How does a binder grip a helical surface on which small hydrophobic patches lie among acidic and basic side chains? Covering such a site displaces water from both kinds of group, and each has its own chemical needs. That is the problem posed here by a bacterial DUF86 domain-containing protein, and the binder is a nanobody. Every structure and outcome below is computed by a predictive model, and none comes from a binding experiment.

Target sequence: MNARRLRQLDYVGHMIDAIRLVHGYVEGTSREEFFADRKTQQAVILNILVLGEAATQLGNAYPEWAEQHSEVPWRSMRGMRNRLAHGYFEINLEVVWDTIKMSLPELEEKLAKVLHETPYREDL

Starting nanobody: EVQLVESGGGVVQPGGSLRLSCAASGFTLSTSYSYWYRQAAGIERELIASIITPRNIHYVKSVKGRFTISRDNSENTMYLQMNSLRAEDTGLYYCATVPLVPPGAPRRQHWGQGTLVTVSS

Folding the sequences together gives this model.
Amino acid sequence: MNARRLRQLDYVGHMIDAIRLVHGYVEGTSREEFFADRKTQQAVILNILVLGEAATQLGNAYPEWAEQHSEVPWRSMRGMRNRLAHGYFEINLEVVWDTIKMSLPELEEKLAKVLHETPYREDL
Amino acid sequence: EVQLVESGGGVVQPGGSLRLSCAASGFTLSTSYSYWYRQAAGIERELIASIITPRNIHYVKSVKGRFTISRDNSENTMYLQMNSLRAEDTGLYYCATVPLVPPGAPRRQHWGQGTLVTVSS
């Protein structure tokens, strides 16, 4: 059985990977520790940028597919990229921290459900 | 090279239990998506359980509550604990994985060889 995964799922996988890396980087880290740790801040921000870029590329390459999965907030993901990329001297670490704690877990769940519901099978 | 080797299949009576193992080599299982599929004779292979991330574990309705997927990262091994087995659970059980790859690289699903589970009186 040599079914090939859809290219759209490659983008979703990269988004999940970026979110998982962020969670790993801040595991066991308090807000105050995060604000004092420039190395971790930079690693987190890089992966949030990767997340937004993957969502942008998926939306551009497969707009109809993205619309079919509107439970995922593609537009909001692209907006985070624009904040970080456009004004990096104006990056608000409080917004970054809130994103990690409030937004990324829910986004991870939605993306993982997409992967579960579209398995690698020839009859898809 | 990515390899998956399933084990733990066998013959069991209805209501019994089995624990399947999937030993992984050539990649880190804890950073991959991990799946169990099964295939009964004459039927297409069906997904039954997944670990996408440690927080995101899913089951199909027919096995939910009876089967538990898990991983032991120190042994790079995935498991499927199967309880309250029924005749319709008979089939060839496959583990599958999608390893972490660099951004832009295509992700590929890799399969084990399968282990046979027979539930009969």
């Amino acid at each position: 059985m040599n079914a090939r995964r859809l290219r759209q799922l490659d983008y979703v996988g990269h988004m999940i990977d970026a979110i998982r890396l962020v969670h790993g980087y801040v595991e066991g880290t308090s807000r105050e520790e995060f604000f004092a740790d420039r190395k971790t801040q930079q690693a987190v921000i890089l992966n949030i940028l990767v997340l937004g870029e993957a969502a942008t590329q998926l939306g551009n390459a497969y707009p109809e597919w993205a619309e079919q999965h509107s439970e995922v907030p593609w537009r909001s993901m692209r907006g985070m990229r624009n904040r970080l990329a456009h004004g990096y001297f104006e990056i608000n670490l409080e917004v970054v921290w809130d994103t990690i704690k409030m937004s990324l877990p829910e986004l991870e769940e939605k993306l993982a459900k997409v992967l579960h519901e579209t398995p690698y099978r020839e009859d898809l | 090279e990515v390899q998956l080797v399933e084990s733990g299949g066998g013959v069991v009576q209805p209501g019994g239990s089995l624990r399947l193992s999937c030993a992984a080599s050539g990649f880190t299982l804890s950073t991959s998506y991990s799946y169990w599929y099964r295939q009964a004779a004459g039927i297409e292979r069906e997904l039954i359980a997944s670990i996408i991330t440690p927080r995101n574990i899913h089951y199909v309705k027919s096995v939910k509550g009876r089967f538990t997927i898990s991983r032991d990262n120190s042994e790079n091994t995935m498991y499927l604990q199967m309880n309250s087995l029924r005749a319709e659970d008979t089939g060839l059980y496959y583990c599958a994985t999608v390893p972490l790859v660099p951004p832009g690289a295509p992700r590929r699903q890799h399969w084990g060889q399968g282990t046979l589970v027979t539930v009969s009186s």

Numbering runs sequentially along each chain and follows no antibody scheme. At the start, the nanobody's CDR1 loop lies against target G13, I16, D17, R20 and L115. CDR2 mainly covers the target helix from E108 to H116, while CDR3 reaches target residues including D10, H14, D17 and Y120. Each mutant is made from the working design, the best so far, and compared with it.

What happens when R107S replaces an arginine in the binder's CDR3 with serine?

Prediction: The mutant underperforms in silico, so R107 stays. The arginine forms a salt bridge with target D17, rests against D10 and G13, and has a backbone hydrogen bond with D10. The serine mutant cannot be placed reliably, but a short, neutral side chain could not preserve the salt bridge.

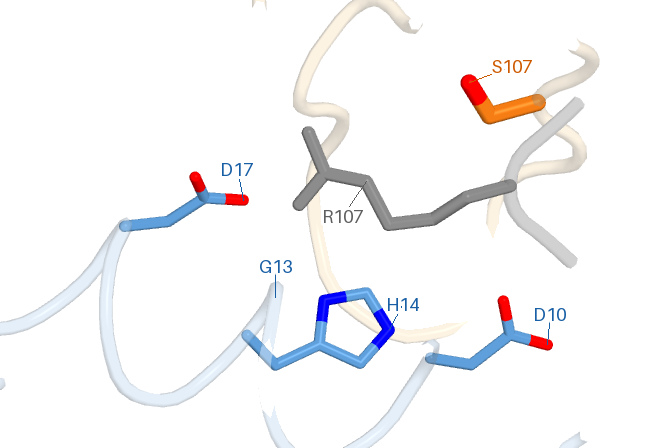
R107S laid onto the earlier design's pose, with the old side chain gray, the new one orange, and target D10, G13, H14 and D17 blue. Only one of the repeated predictions is pictured each time, with dashes for its possible hydrogen bonds; the text counts only contacts that most of the models share.

How does the binder respond to Y33F, which removes a hydroxyl from CDR1?

Prediction: The replacement is expected to enhance affinity greatly, and F33 enters the working design. Both rings pack against target G13, I16 and L115, but only tyrosine hydrogen-bonds to D17 and the G13 backbone. Those bonds may not repay the cost of stripping water from the hydroxyl in this largely nonpolar spot.

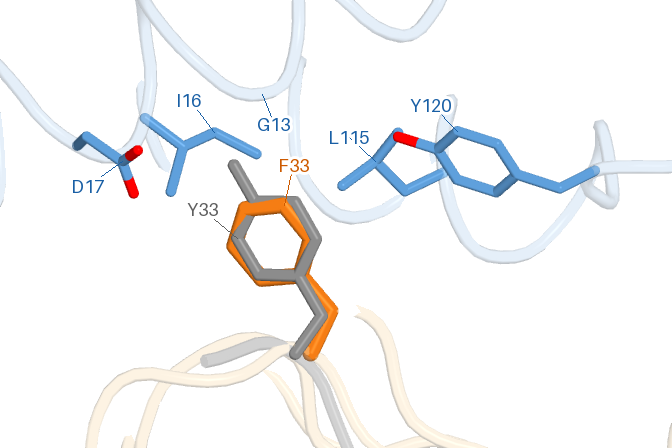
Y33F among target G13, I16, D17, L115 and Y120.

What does P102F, an aromatic ring in place of a CDR3 proline, do to the binder?

Prediction: It is expected to reduce affinity, and P102 is retained. Either residue only grazes target H14, so the contacts do not explain the result. Proline restricts the backbone and may help hold the loop in shape.

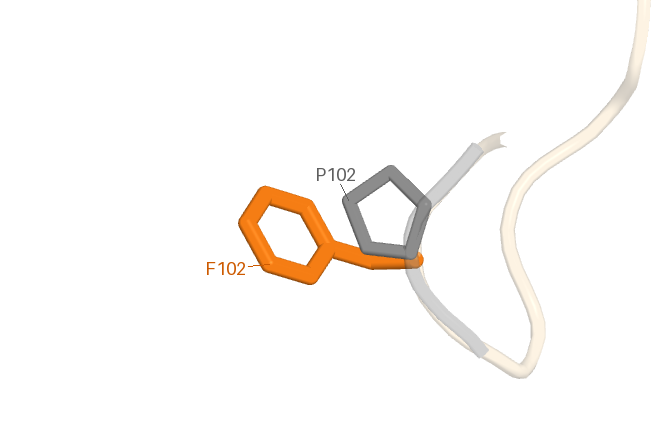
P102F, with no target residue near enough to be drawn.

How does H58Y, a larger ring in the binder's CDR2, compare?

Prediction: This mutant outperforms the working design in silico and takes its place. Histidine lies against target A112 and H116. Tyrosine keeps that packing, extends it to K113 and hydrogen-bonds to the backbone of E109 and K113. Elsewhere, binder R107 gains a backbone hydrogen bond with target Y120. Longer reach along the helix plausibly helps, though this comparison cannot separate packing from hydrogen bonding.

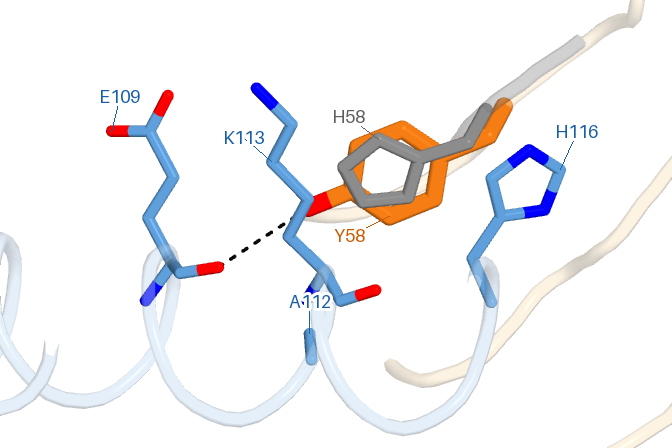
H58Y beside target E109, A112, K113 and H116.

With F33 and Y58 in place, what follows from I52L in CDR2?

Prediction: Reduced affinity is expected, so isoleucine remains. Leucine keeps the contacts with target A112 and L115, touches H116 and adds a backbone hydrogen bond with R20. Another backbone bond with target R20 shifts from binder S30 to T31. The added contacts bring no advantage, perhaps because isoleucine, branching closer to the backbone, fits the space better.

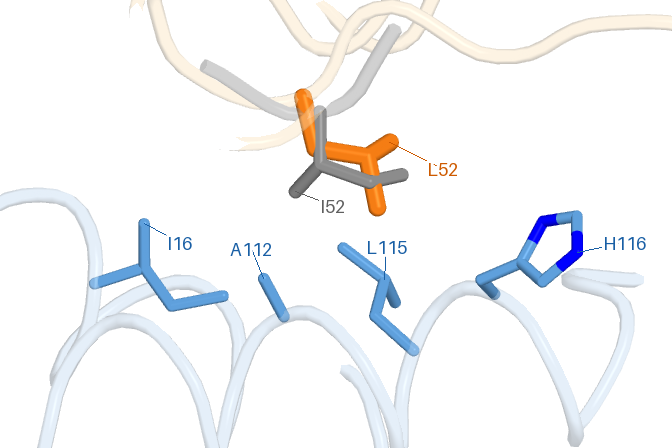
I52L with target I16, A112, L115 and H116.

What if A105D introduces a carboxylate into the binder's CDR3?

Prediction: The mutant underperforms by a wide margin in silico and is set aside. A105 has a backbone hydrogen bond with target H14, while the aspartate mutant yields no dependable structure. A larger, charged group may crowd this close approach or be repelled by acidic target residues such as D10.

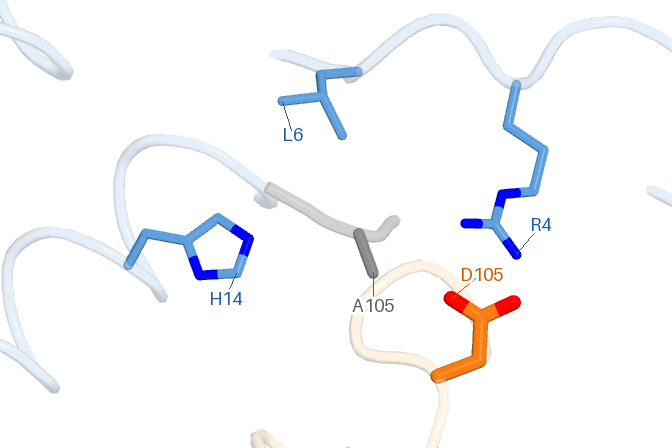
A105D overlaid on the earlier design's pose, with target R4, L6 and H14.

How does V101T, trading a methyl for a hydroxyl in CDR3, affect the binder?

Prediction: Expected affinity is about the same, and the working design keeps V101. Both similarly shaped side chains merely brush target H14. Binder G104 loses its backbone hydrogen bond with that histidine at no evident cost.

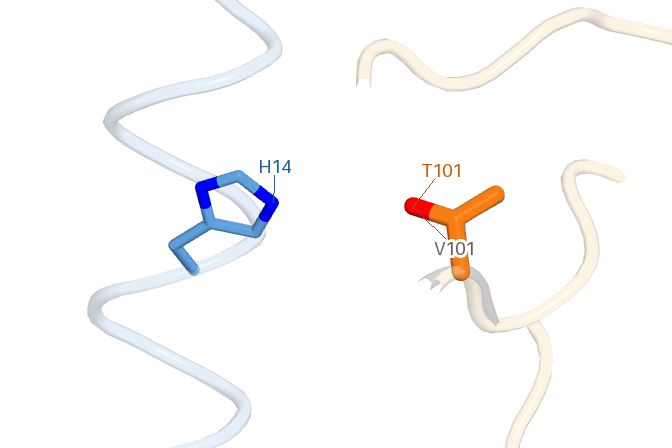
V101T next to target H14.

What comes of T53Y, which puts an aromatic side chain into CDR2?

Prediction: A large reduction in affinity is expected, and T53 stays. Threonine packs against target R20 and E108 and hydrogen-bonds to E108. Tyrosine still meets R20, adding a backbone hydrogen bond, but leaves E108. The binder also loses hydrogen bonds from N56 to target E108 and from Y58 to the target K113 backbone, while its L47 and W111 newly touch target P119 and L124. The bulky ring seems to push the interface into a poorer arrangement.

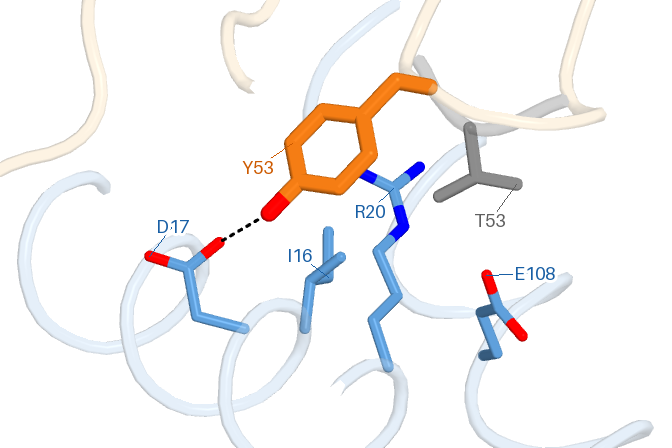
T53Y with target I16, D17, R20 and E108.

What does F33H, a polar ring in CDR1, mean for the binder?

Prediction: It underperforms heavily in silico, leaving F33 in place. Histidine keeps the packing against target I16 and L115, loses G13 and hydrogen-bonds to D17. Binder R107 also gains contact with target H14 and loses its backbone bond with Y120. Tyrosine and histidine both bond to D17 and both trail phenylalanine, which suggests that this spot prefers a wholly nonpolar ring.

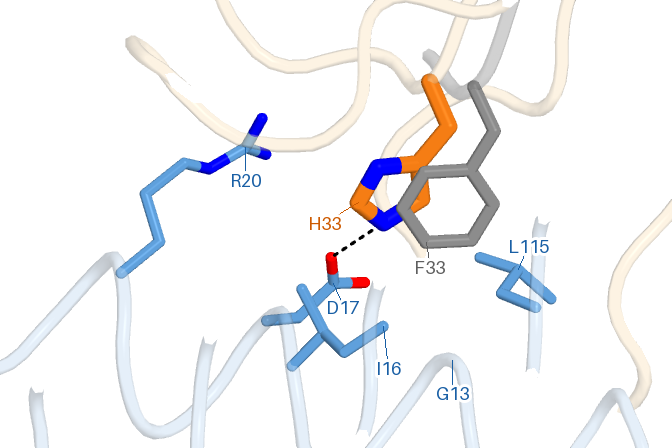
F33H among target G13, I16, D17, R20 and L115.

How does the binder fare with R107H in CDR3?

Prediction: The replacement is expected to reduce affinity sharply and is not kept. In the working design, arginine pairs with target D17, lies against D10, G13 and Y120, and has backbone hydrogen bonds with R7, D10 and Y120. The mutant's placement is uncertain. Histidine, shorter and mostly uncharged at neutral pH, probably cannot do the same work.

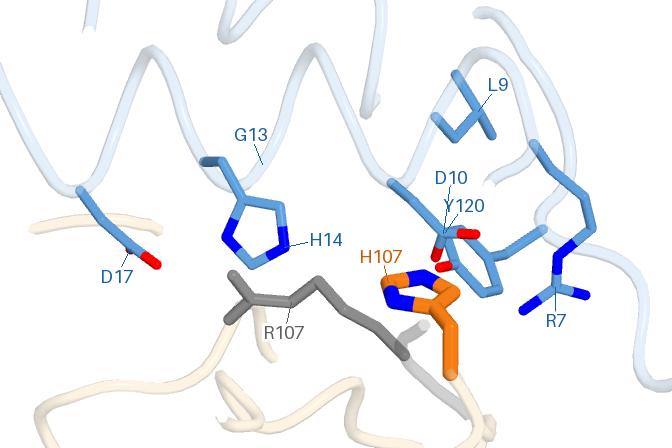
R107H laid onto the earlier design's pose, with target residues including D10, G13, D17 and Y120.

What about R107K, which keeps a positive charge at that binder position?

Prediction: Lysine also underperforms severely in silico, so arginine is retained. No trustworthy pose shows whether the salt bridge to target D17 survives. Taken with serine and histidine, the result suggests that charge alone is insufficient, and that arginine's reach and flat, hydrogen-bonding guanidinium group matter.

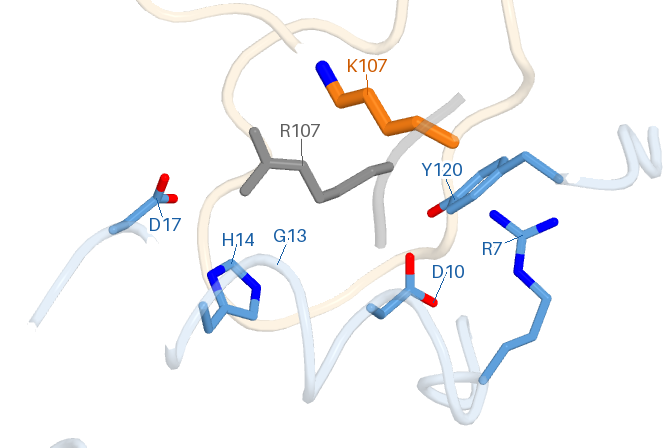
R107K overlaid on the earlier design's pose, with target R7, D10, G13, H14, D17 and Y120.

What is the effect of I52Q, an amide in the binder's CDR2?

Prediction: Affinity is expected to fall steeply, and I52 stays. Isoleucine covers target A112 and L115, whereas the glutamine mutant has no reliable placement. Neither of those target side chains can hydrogen-bond to an amide, so burying one there is probably costly.

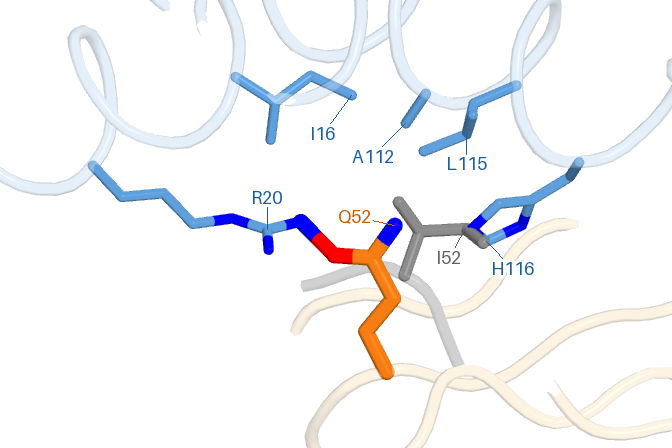
I52Q with target I16, R20, A112, L115 and H116.

What happens when Y58K swaps a CDR2 ring for a flexible, charged chain?

Prediction: The mutant performs about equally in silico, and Y58 is kept. Lysine lies along target K113 and H116 but gives up A112 and tyrosine's hydrogen bonds. Elsewhere, binder Y35 bonds to the target L115 backbone and binder I52 reaches target I16, while binder S30 and T53 lose contact with target R20. Tyrosine's hydrogen bonds therefore look replaceable. Packing against K113, which tyrosine and lysine share and histidine lacks, may matter more.

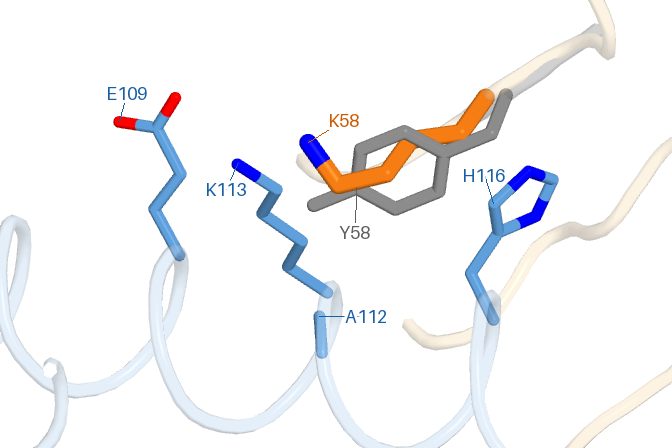
Y58K beside target E109, A112, K113 and H116.

How does I52P, a proline within the binder's CDR2, turn out?

Prediction: It underperforms greatly in silico and is dropped. Proline still touches target A112 and L115, but its neighbours suffer. Binder S50 and T53 stop packing against target H116 and R20, respectively, and binder N56 loses its hydrogen bond to target E108. Proline's constrained backbone likely distorts the loop.

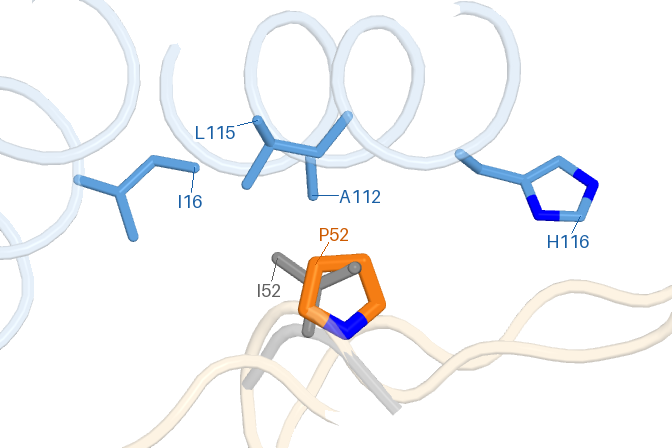
I52P with target I16, A112, L115 and H116.

And what of I52H, an imidazole ring at the same position?

Prediction: Much lower affinity is expected, so the working design is unchanged. The mutant's pose is too uncertain to say what replaces isoleucine's contacts with target A112 and L115. Alongside leucine, glutamine and proline, it points to a need for both nonpolar character and a particular shape.

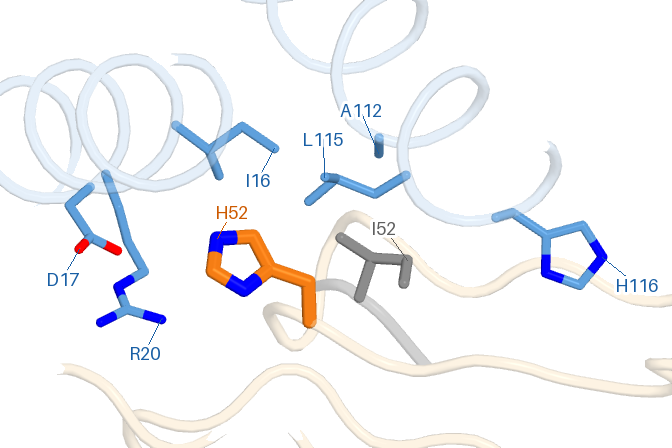
I52H among target I16, D17, R20, A112, L115 and H116.

What results from L100S, a small polar residue in place of a CDR3 leucine?

Prediction: The replacement is expected to enhance affinity, and S100 joins the working design. Leucine presses hydrocarbon against the charged target residue D17, whereas serine offers it a hydrogen bond, probably a better chemical match. Contact with target R20 also shifts, as binder T31 gains it and S30 and T53 lose it.

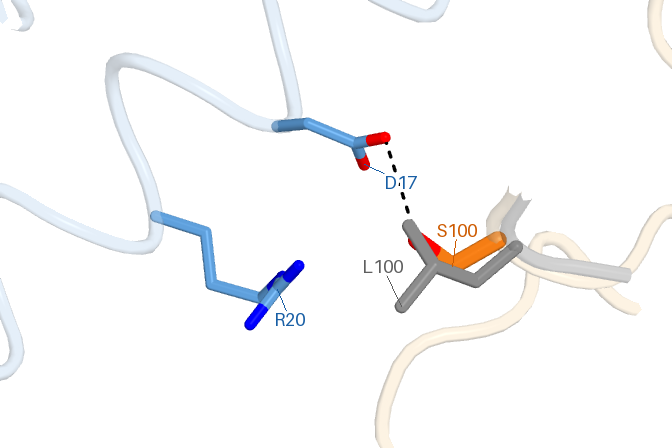
L100S with target D17 and R20.

How does Y35F, removing another CDR1 hydroxyl, affect the binder?

Prediction: Modelled affinity is essentially unchanged, and Y35 stays. Either ring makes only glancing contact with target L115. The same replacement matters greatly at binder position 33, presumably because that ring is closely packed against the target.

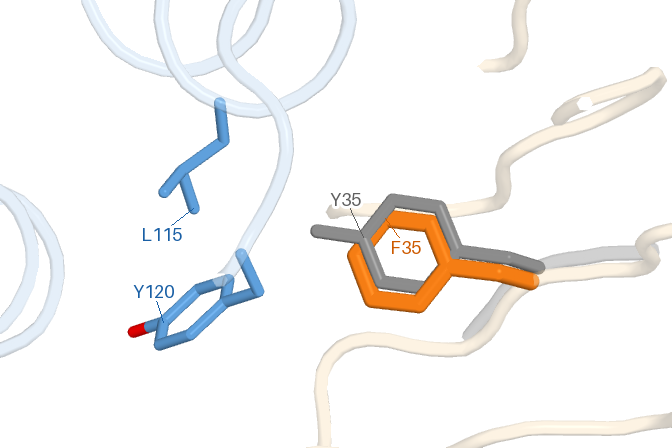
Y35F near target L115 and Y120.

The best design overall carries Y33F, H58Y and L100S. It far outperforms the starting nanobody in silico, and its interface is predicted with confidence.

Final nanobody: EVQLVESGGGVVQPGGSLRLSCAASGFTLSTSFSYWYRQAAGIERELIASIITPRNIYYVKSVKGRFTISRDNSENTMYLQMNSLRAEDTGLYYCATVPSVPPGAPRRQHWGQGTLVTVSS

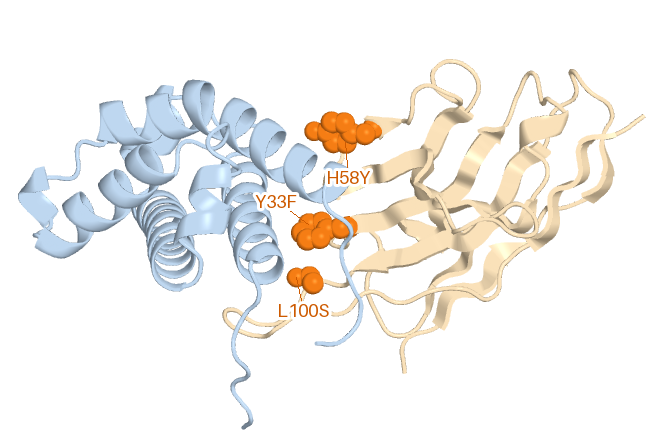
The whole final complex, with the target pale blue, the binder pale orange and the side chains that differ from the start as orange spheres.

The predictions favor a binder that meets this target's hydrophobic patch with well-fitted nonpolar side chains: phenylalanine at position 33 against target G13, I16 and L115, and isoleucine at 52 against target A112 and L115. For the acidic residues around it, they favor polar partners. Binder R107 and S100 serve target D17, and the compact T53, together with N56, serves target E108. Position 58 does best with a side chain that reaches target K113 and H116, whether tyrosine or lysine.

The predictions disfavor polar side chains at binder positions 33 and 52, leucine or proline at 52, a bulky ring at 53, phenylalanine for P102, aspartate at 105, and even the conservative exchange of R107 for lysine. They tolerate modest changes at the lightly engaged positions 35 and 101. Above all, they favor keeping the packed centre nonpolar and placing hydrogen-bond donors at the surrounding positions that face the target's carboxylates.